User: The target is the peptidase S24/S26A/S26B/S26C domain-containing protein from an unclassified Acidiphilium, possibly just one domain: MEGPIDLSEILDLRRPSRYPVRVAGDALARRGILSGDILIADAATPPAPGKVAVVMLAGDVLVAQLAWRNGQWQLLSGRAGTEPVPVEGDDAEIWAIITGLVRTQV

The starting binder is a nanobody, numbered sequentially: EVQLVESGGGLVQPGGSLRLSCAASGVTSGDFAMGWFRQAPGKGREFVATHFAPGNYVRTNYADSVKGRFTISRDNAGNSVYLQMNSLRAEDTAVYYCLFNPSGILRTGGGDTYWGQGTQVTVSS

Structure prediction before any mutation:
């Protein structure tokens, strides 16, 4: 029989590379991520296509979905009609991968 | 209101050193990312360094042009960031801007980074 649910254990928050962040904006709503959600980011998780990532891009730090195209990472916007943004140059870096989501406002 | 105050700029000879400071106020807690960009006359802003420190994890990143010469660090409270600049060259001449991205909130569309007013660094013999 499993004991009480322990969110810190389930979200593996004891890892020093994991941290919570809150989301603003709805561009990832089709990915199931809503404004006000708490995401669990892990700076040690390798990027993979389709994952949601924390990315630094030209001084801006944002959360976006990754794609792998033409030998480079690209950021997918959830907004219609926007072009994918390449993660290229020394002013762009994938900092962390989202590994969990907590929604307290249902 | 987040406010960023840079200091430590000035005139220095090639090969010299400067230490820039940036203090953030109006923030709740440290402190997801702080860093530096620079802008030379007639150019766009150029990335210099970031200090990304979520929880107990620390990652720094540097532009290739400054690796090995510049070191970014933060104070224990996480509200100030420093840029130690060694072996300065004429091409390092620029206005240096502090940046701050609050650790508690990320936008899906970007645009949450706060910028300081800048401090001038001039490397001239």
């Amino acid at each position: 029989m499993e004991g009480p649910i322990d969110l810190s254990e389930i979200l593996d928050l004891r890892r020093p590379s994991r941290y919570p962040v809150r989301v603003a904006g709805d561009a990832l709503a089709r990915r199931g991520i809503l404004s006000g959600d708490i995401l669990i980011a892990d700076a040690a998780t390798p990027p993979a296509p389709g994952k949601v990532a924390v990315v630094m891009l030209a001084g801006d730090v944002l959360v976006a979905q990754l794609a792998w195209r033409n030998g480079q990472w690209q950021l997918l916007s959830g907004r219609a009609g926007t072009e994918p943004v390449p993660v290229e140059g020394d002013d762009a870096e994938i900092w962390a991968i989202i590994t969990g989501l907590v929604r307290t406002q249902v | 209101e987040v406010q960023l105050v840079e200091s430590g700029g000035g005139l220095v000879q090639p090969g010299g050193s400067l230490r820039l400071s940036c203090a953030a106020s109006g923030v709740t807690s440290g402190d997801f990312a702080m860093g530096w960009f620079r802008q030379a006359p007639g150019k766009g802003r150029e990335f210099v360094a970031t200090h990304f420190a979520p929880g107990n994890y620390v990652r720094t990143n540097y532009a290739d042009s400054v690796k090995g010469r510049f070191t970014i660090s933060r104070d224990n409270a996480g509200n100030s960031v420093y840029l130690q600049m060694n072996s300065l060259r004429a091409e390092d001449t620029a206005v240096y801007y502090c940046l701050f991205n609050p650790s508690g909130i990320l936008r899906t569309g970007g645009g949450d980074t706060y910028w300081g007013q800048g401090t001038q660094v001039t490397v001239s013999s």

How does it sit?

Expert: Its CDR3 pairs backbone to backbone with the target's R22, A24 and V63, tucking L106 among target valines. CDR1 and CDR2 cover the target's Y19 and W95, while the framework touches its A58, G59, D90 and E93. All structures and outcomes here are computed predictions, not assay results. Each mutant is compared with the reference, the best design so far.

User: What does the binder substitution F52→R do to binding?

Expert: It strengthens predicted binding, making this mutant the reference. In CDR2, F52 lies against the target's Y19 and W95. Arginine gives up Y19 but keeps W95 and hydrogen-bonds to its backbone, which plausibly explains the gain.

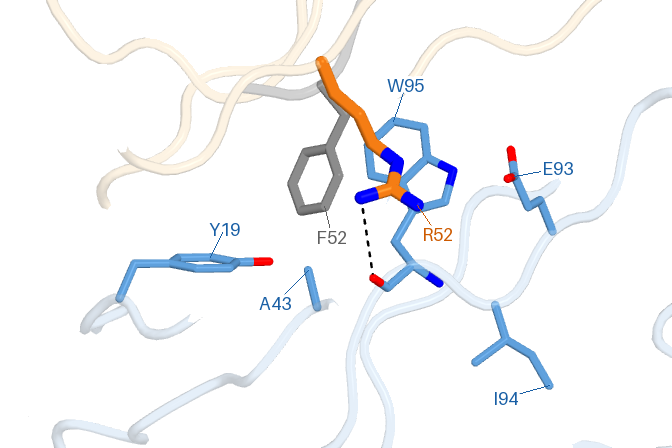
F52→R near target Y19, E93 and W95, with the old side chain gray, the new orange and target residues blue. Only one of the repeated predictions is pictured each time, with dashes for its possible hydrogen bonds; the text counts only contacts that most of the models share.

User: Is L106→I stronger or weaker?

Expert: Neither; the prediction is about equal, so L106 stays. Isoleucine keeps the target's V21 and V54 and adds L62 and V63, but binder R107 loses its backbone bond to V63, perhaps offsetting that.

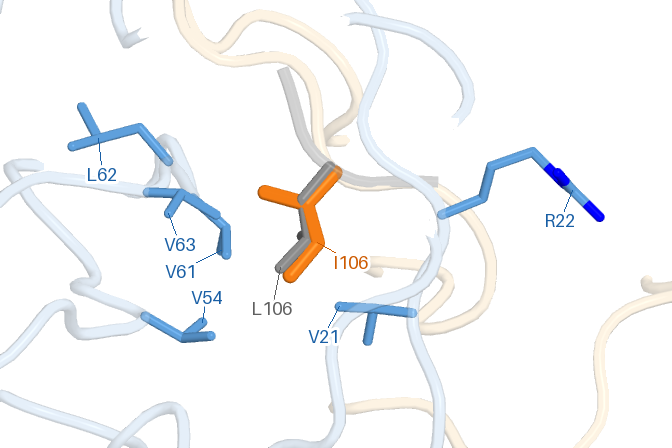
L106→I near target V21, V54, L62 and V63.

User: Can P54→G + Y57→F out-bind the reference?

Expert: No, it is predicted to fall far short. These CDR2 residues originally touch the target's Y19, S17, A43 and A44, and the mutant has no reliable placement. Glycine may loosen the loop, but the substitutions cannot be separated.

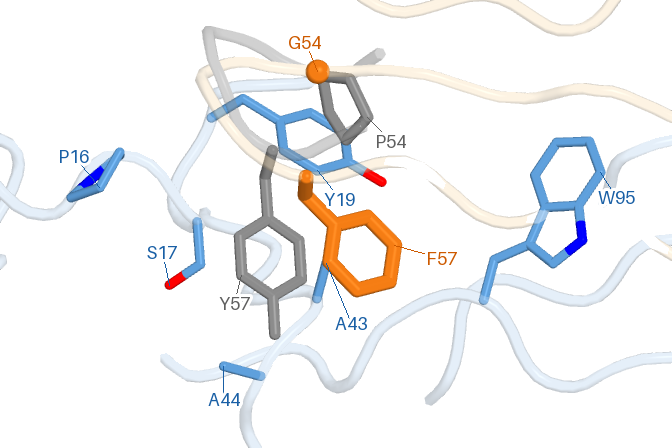
P54→G + Y57→F near target S17, Y19 and A43.

User: Does R52→D undermine what the reference does well?

Expert: Yes, severely, in the prediction. No convincing complex forms. Aspartate's side chain cannot donate arginine's hydrogen bond to target W95, and its charge probably clashes with target E93.

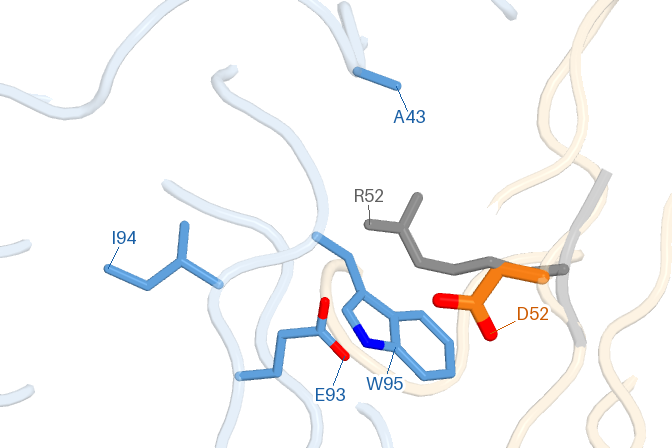
R52→D, overlaid on the earlier pose, near target E93 and W95.

User: Does S103→L help or hurt?

Expert: It is predicted to help, and becomes the reference. In CDR3, serine only grazes the target's P20 and V21. Leucine reaches its Y19 and W95, probably burying more of those aromatic surfaces.

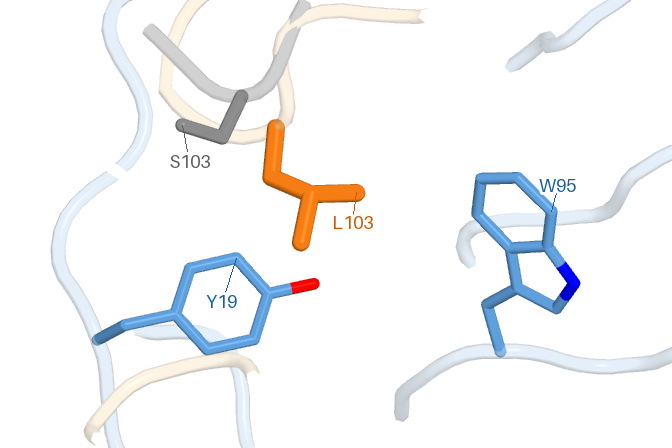
S103→L near target Y19 and W95.

User: Is P54→K going to bind worse?

Expert: Yes, predicted binding is worse, so proline stays. Both residues rest on target Y19, leaving the loss unexplained by contacts. Charge may suit this spot poorly.

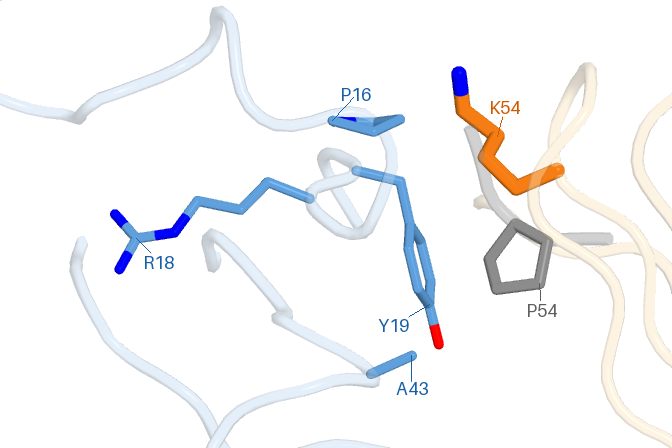
P54→K near target R18 and Y19.

User: What does L106→I + T108→D + T113→N do?

Expert: Nothing notable; predicted binding holds steady and the reference stands. I106 touches more of the target's hydrophobic patch, and N113 keeps threonine's bond to target G59. D108 retains bonds to the target's A24, D26 and A27 backbone, but brings like charge near D26.

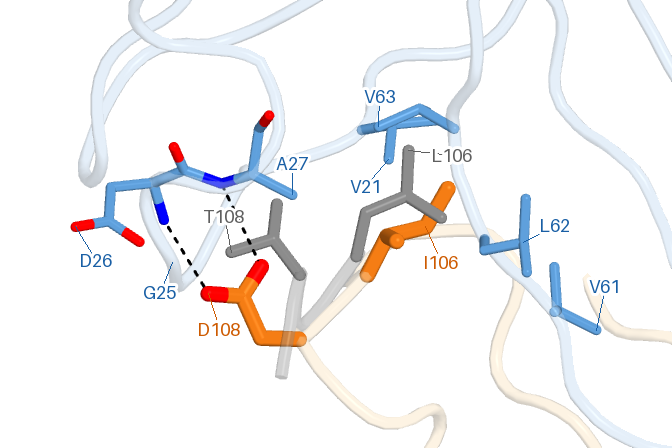
L106→I + T108→D near target V21, D26 and V63.

User: Stronger or weaker with P54→R + R59→K + L103→V?

Expert: Much weaker, as modelled. R54 gains a bond to target R18's backbone, and position 59 has little contact either way. The shorter V103 loses leucine's packing on target Y19 and W95, while binder R52 loses a salt bridge that the reference makes with target E93. No substitution can take sole blame.

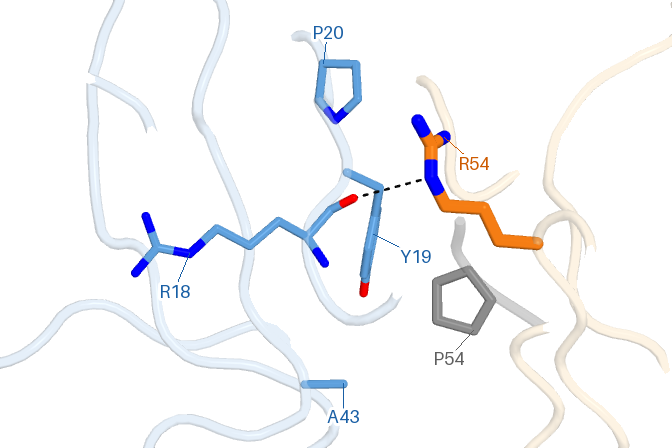
P54→R near target R18 and Y19.

User: Can A33→W + L106→W + D112→Y beat the reference?

Expert: No, the prediction puts it far behind. Both tryptophans add contacts, including target Y19, while position 112 remains marginal. Binder L103 loses target W95, so the extra bulk may disturb useful packing.

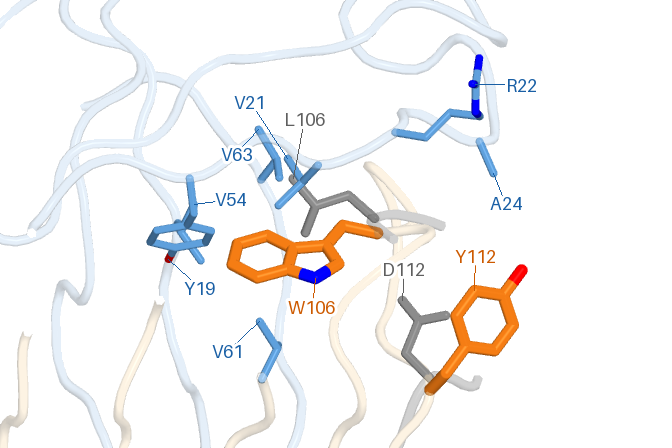
L106→W + D112→Y near target Y19, V21 and A24.

User: Does L106→I + T108→D undermine the reference?

Expert: No, it builds on it in the prediction and takes over as reference. I106 keeps leucine's contacts, and D108 retains only the backbone pairing with target A24. However, binder G109 and G111 now pair with the target's V63 and V61, suggesting a better-seated CDR3. The same pair only tied alongside T113→N, so threonine appears preferable there.

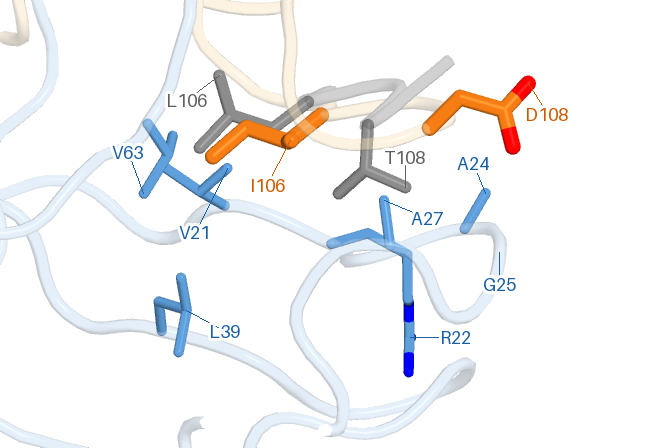
L106→I + T108→D near target V21, A24 and V63.

User: Does D31→T help or hurt?

Expert: Neither, by the prediction, so D31 stays. This CDR1 position goes from brushing target Y19 to packing against it, and binder I106 gains contacts. Losing the backbone bonds from binder G109 and G111 may cancel those gains.

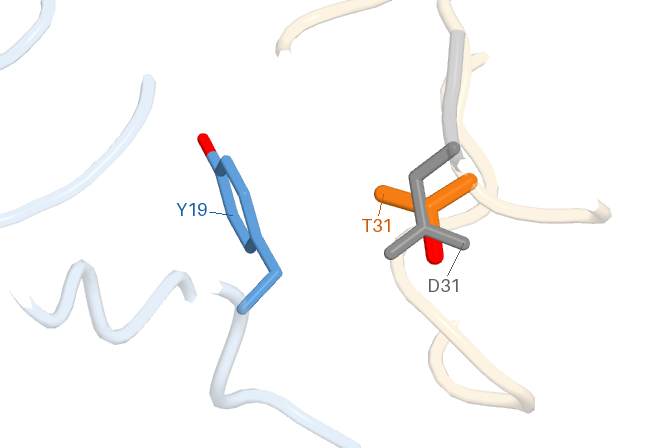
D31→T beside target Y19.

User: Will P54→E + R107→T bind worse?

Expert: Yes, it is expected to. Glutamate still meets target Y19, but threonine loses arginine's packing on target A24, and binder G109 unpairs from target V63. Either substitution could be responsible.

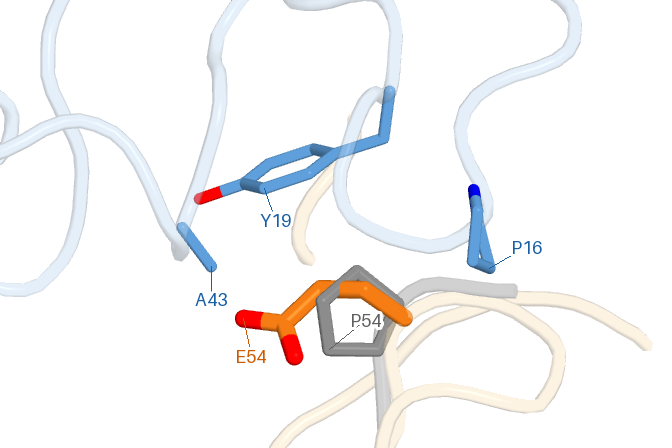
P54→E near target P16, Y19 and A43.

User: What does R107→G do?

Expert: It weakens computed binding, so arginine stays. Glycine hardly reaches target A24, and binder G109 again loses its backbone bond. The long side chain may help seat CDR3.

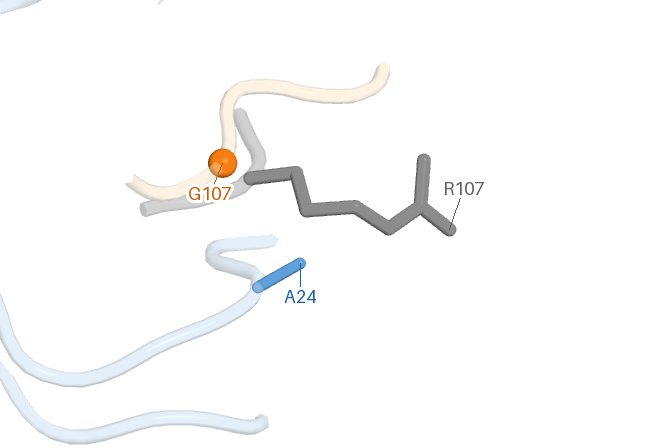
R107→G beside target A24.

User: Is N101→I + P102→D + G109→K stronger or weaker?

Expert: About equal in the prediction, and not carried forward. I101 touches the target's V61 and W95 as asparagine does, and position 102 makes no lasting contact. Binder positions 109 and 111 lose their backbone pairing, possibly balanced by new contacts from binder I105 and D108.

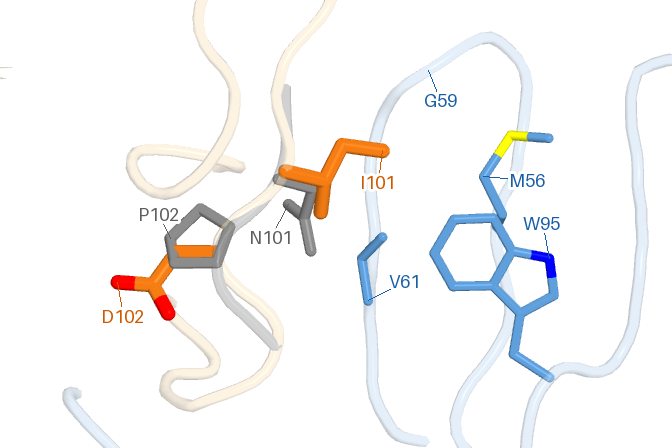
N101→I + P102→D near target V61 and W95.

User: Can R52→F out-bind the reference?

Expert: No, it is predicted to fall short. Phenylalanine covers the target's Y19, A43 and W95 but forfeits the E93 salt bridge and W95 backbone bond. Binder R59 takes these over, apparently without fully compensating.

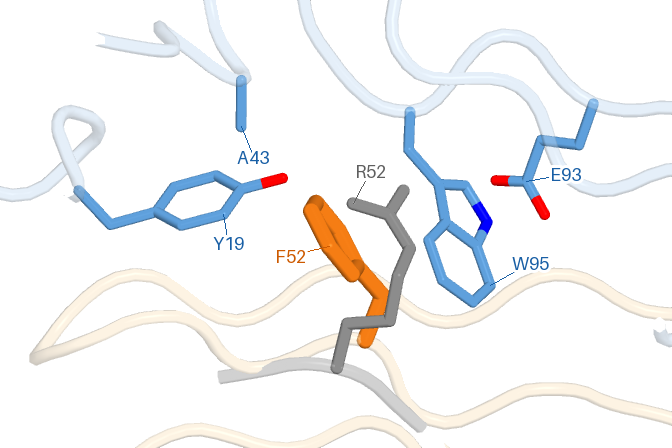
R52→F near target Y19, E93 and W95.

User: Does P54→I + N101→I + D112→L undermine the reference?

Expert: No, it improves predicted binding and becomes the reference. The contacts do not show why: I54 still meets target Y19, I101 still meets target V61 and W95, and position 112 still has no stable partner. Greater hydrophobicity may help, but credit belongs to the combination.

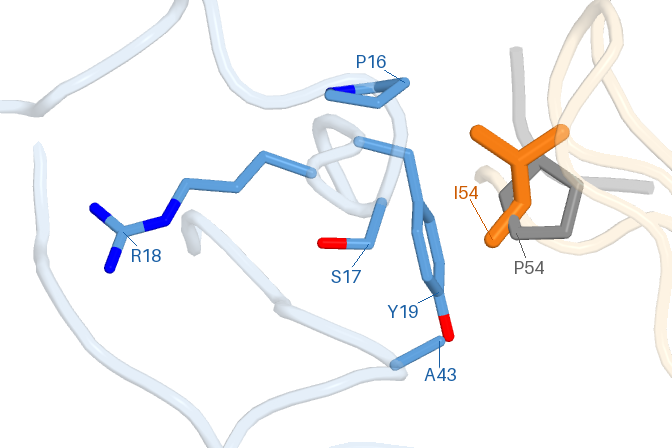
P54→I near target S17, R18 and Y19.

User: Which design is best overall?

Expert: That last mutant, predicted to bind far better than the start, with a confidently modelled interface. It carries F52→R + P54→I + N101→I + S103→L + L106→I + T108→D + D112→L.

Its sequence is: EVQLVESGGGLVQPGGSLRLSCAASGVTSGDFAMGWFRQAPGKGREFVATHRAIGNYVRTNYADSVKGRFTISRDNAGNSVYLQMNSLRAEDTAVYYCLFIPLGIIRDGGGLTYWGQGTQVTVSS

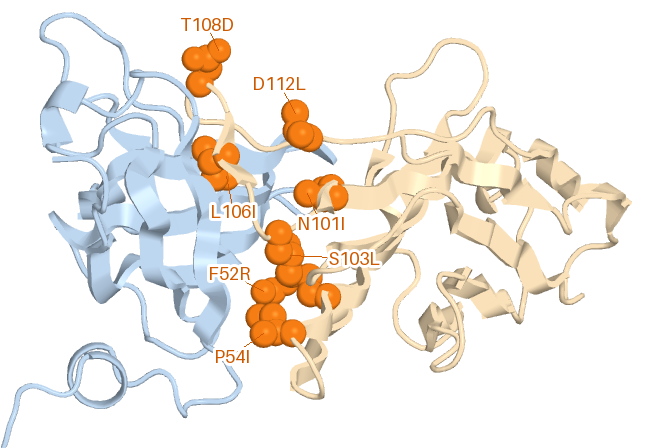
The final complex, with the target pale blue, the binder pale orange and changed side chains as orange spheres.

User: What does this target want from a binder?

Expert: The predictions favor arginine at binder position 52, bonding with the target's E93 and W95, and leucine at 103, covering its Y19 and W95. Isoleucines at 54 and 101 fit the same aromatic region, though neither has a demonstrated benefit alone.

They also favor a CDR3 whose backbone pairs with the target's R22, A24, V61 and V63. That goes with a medium aliphatic side chain at binder position 106, arginine at 107, aspartate at 108 alongside I106, and threonine at 113. Binder F37, F47 and W115 supply aromatic framework contacts throughout the surrounding face.

They argue against aspartate or phenylalanine at 52, lysine at 54 and glycine at 107. Other charged residues or glycine at 54, and tryptophans at 33 and 106, are suspect too, but appear only within losing combinations.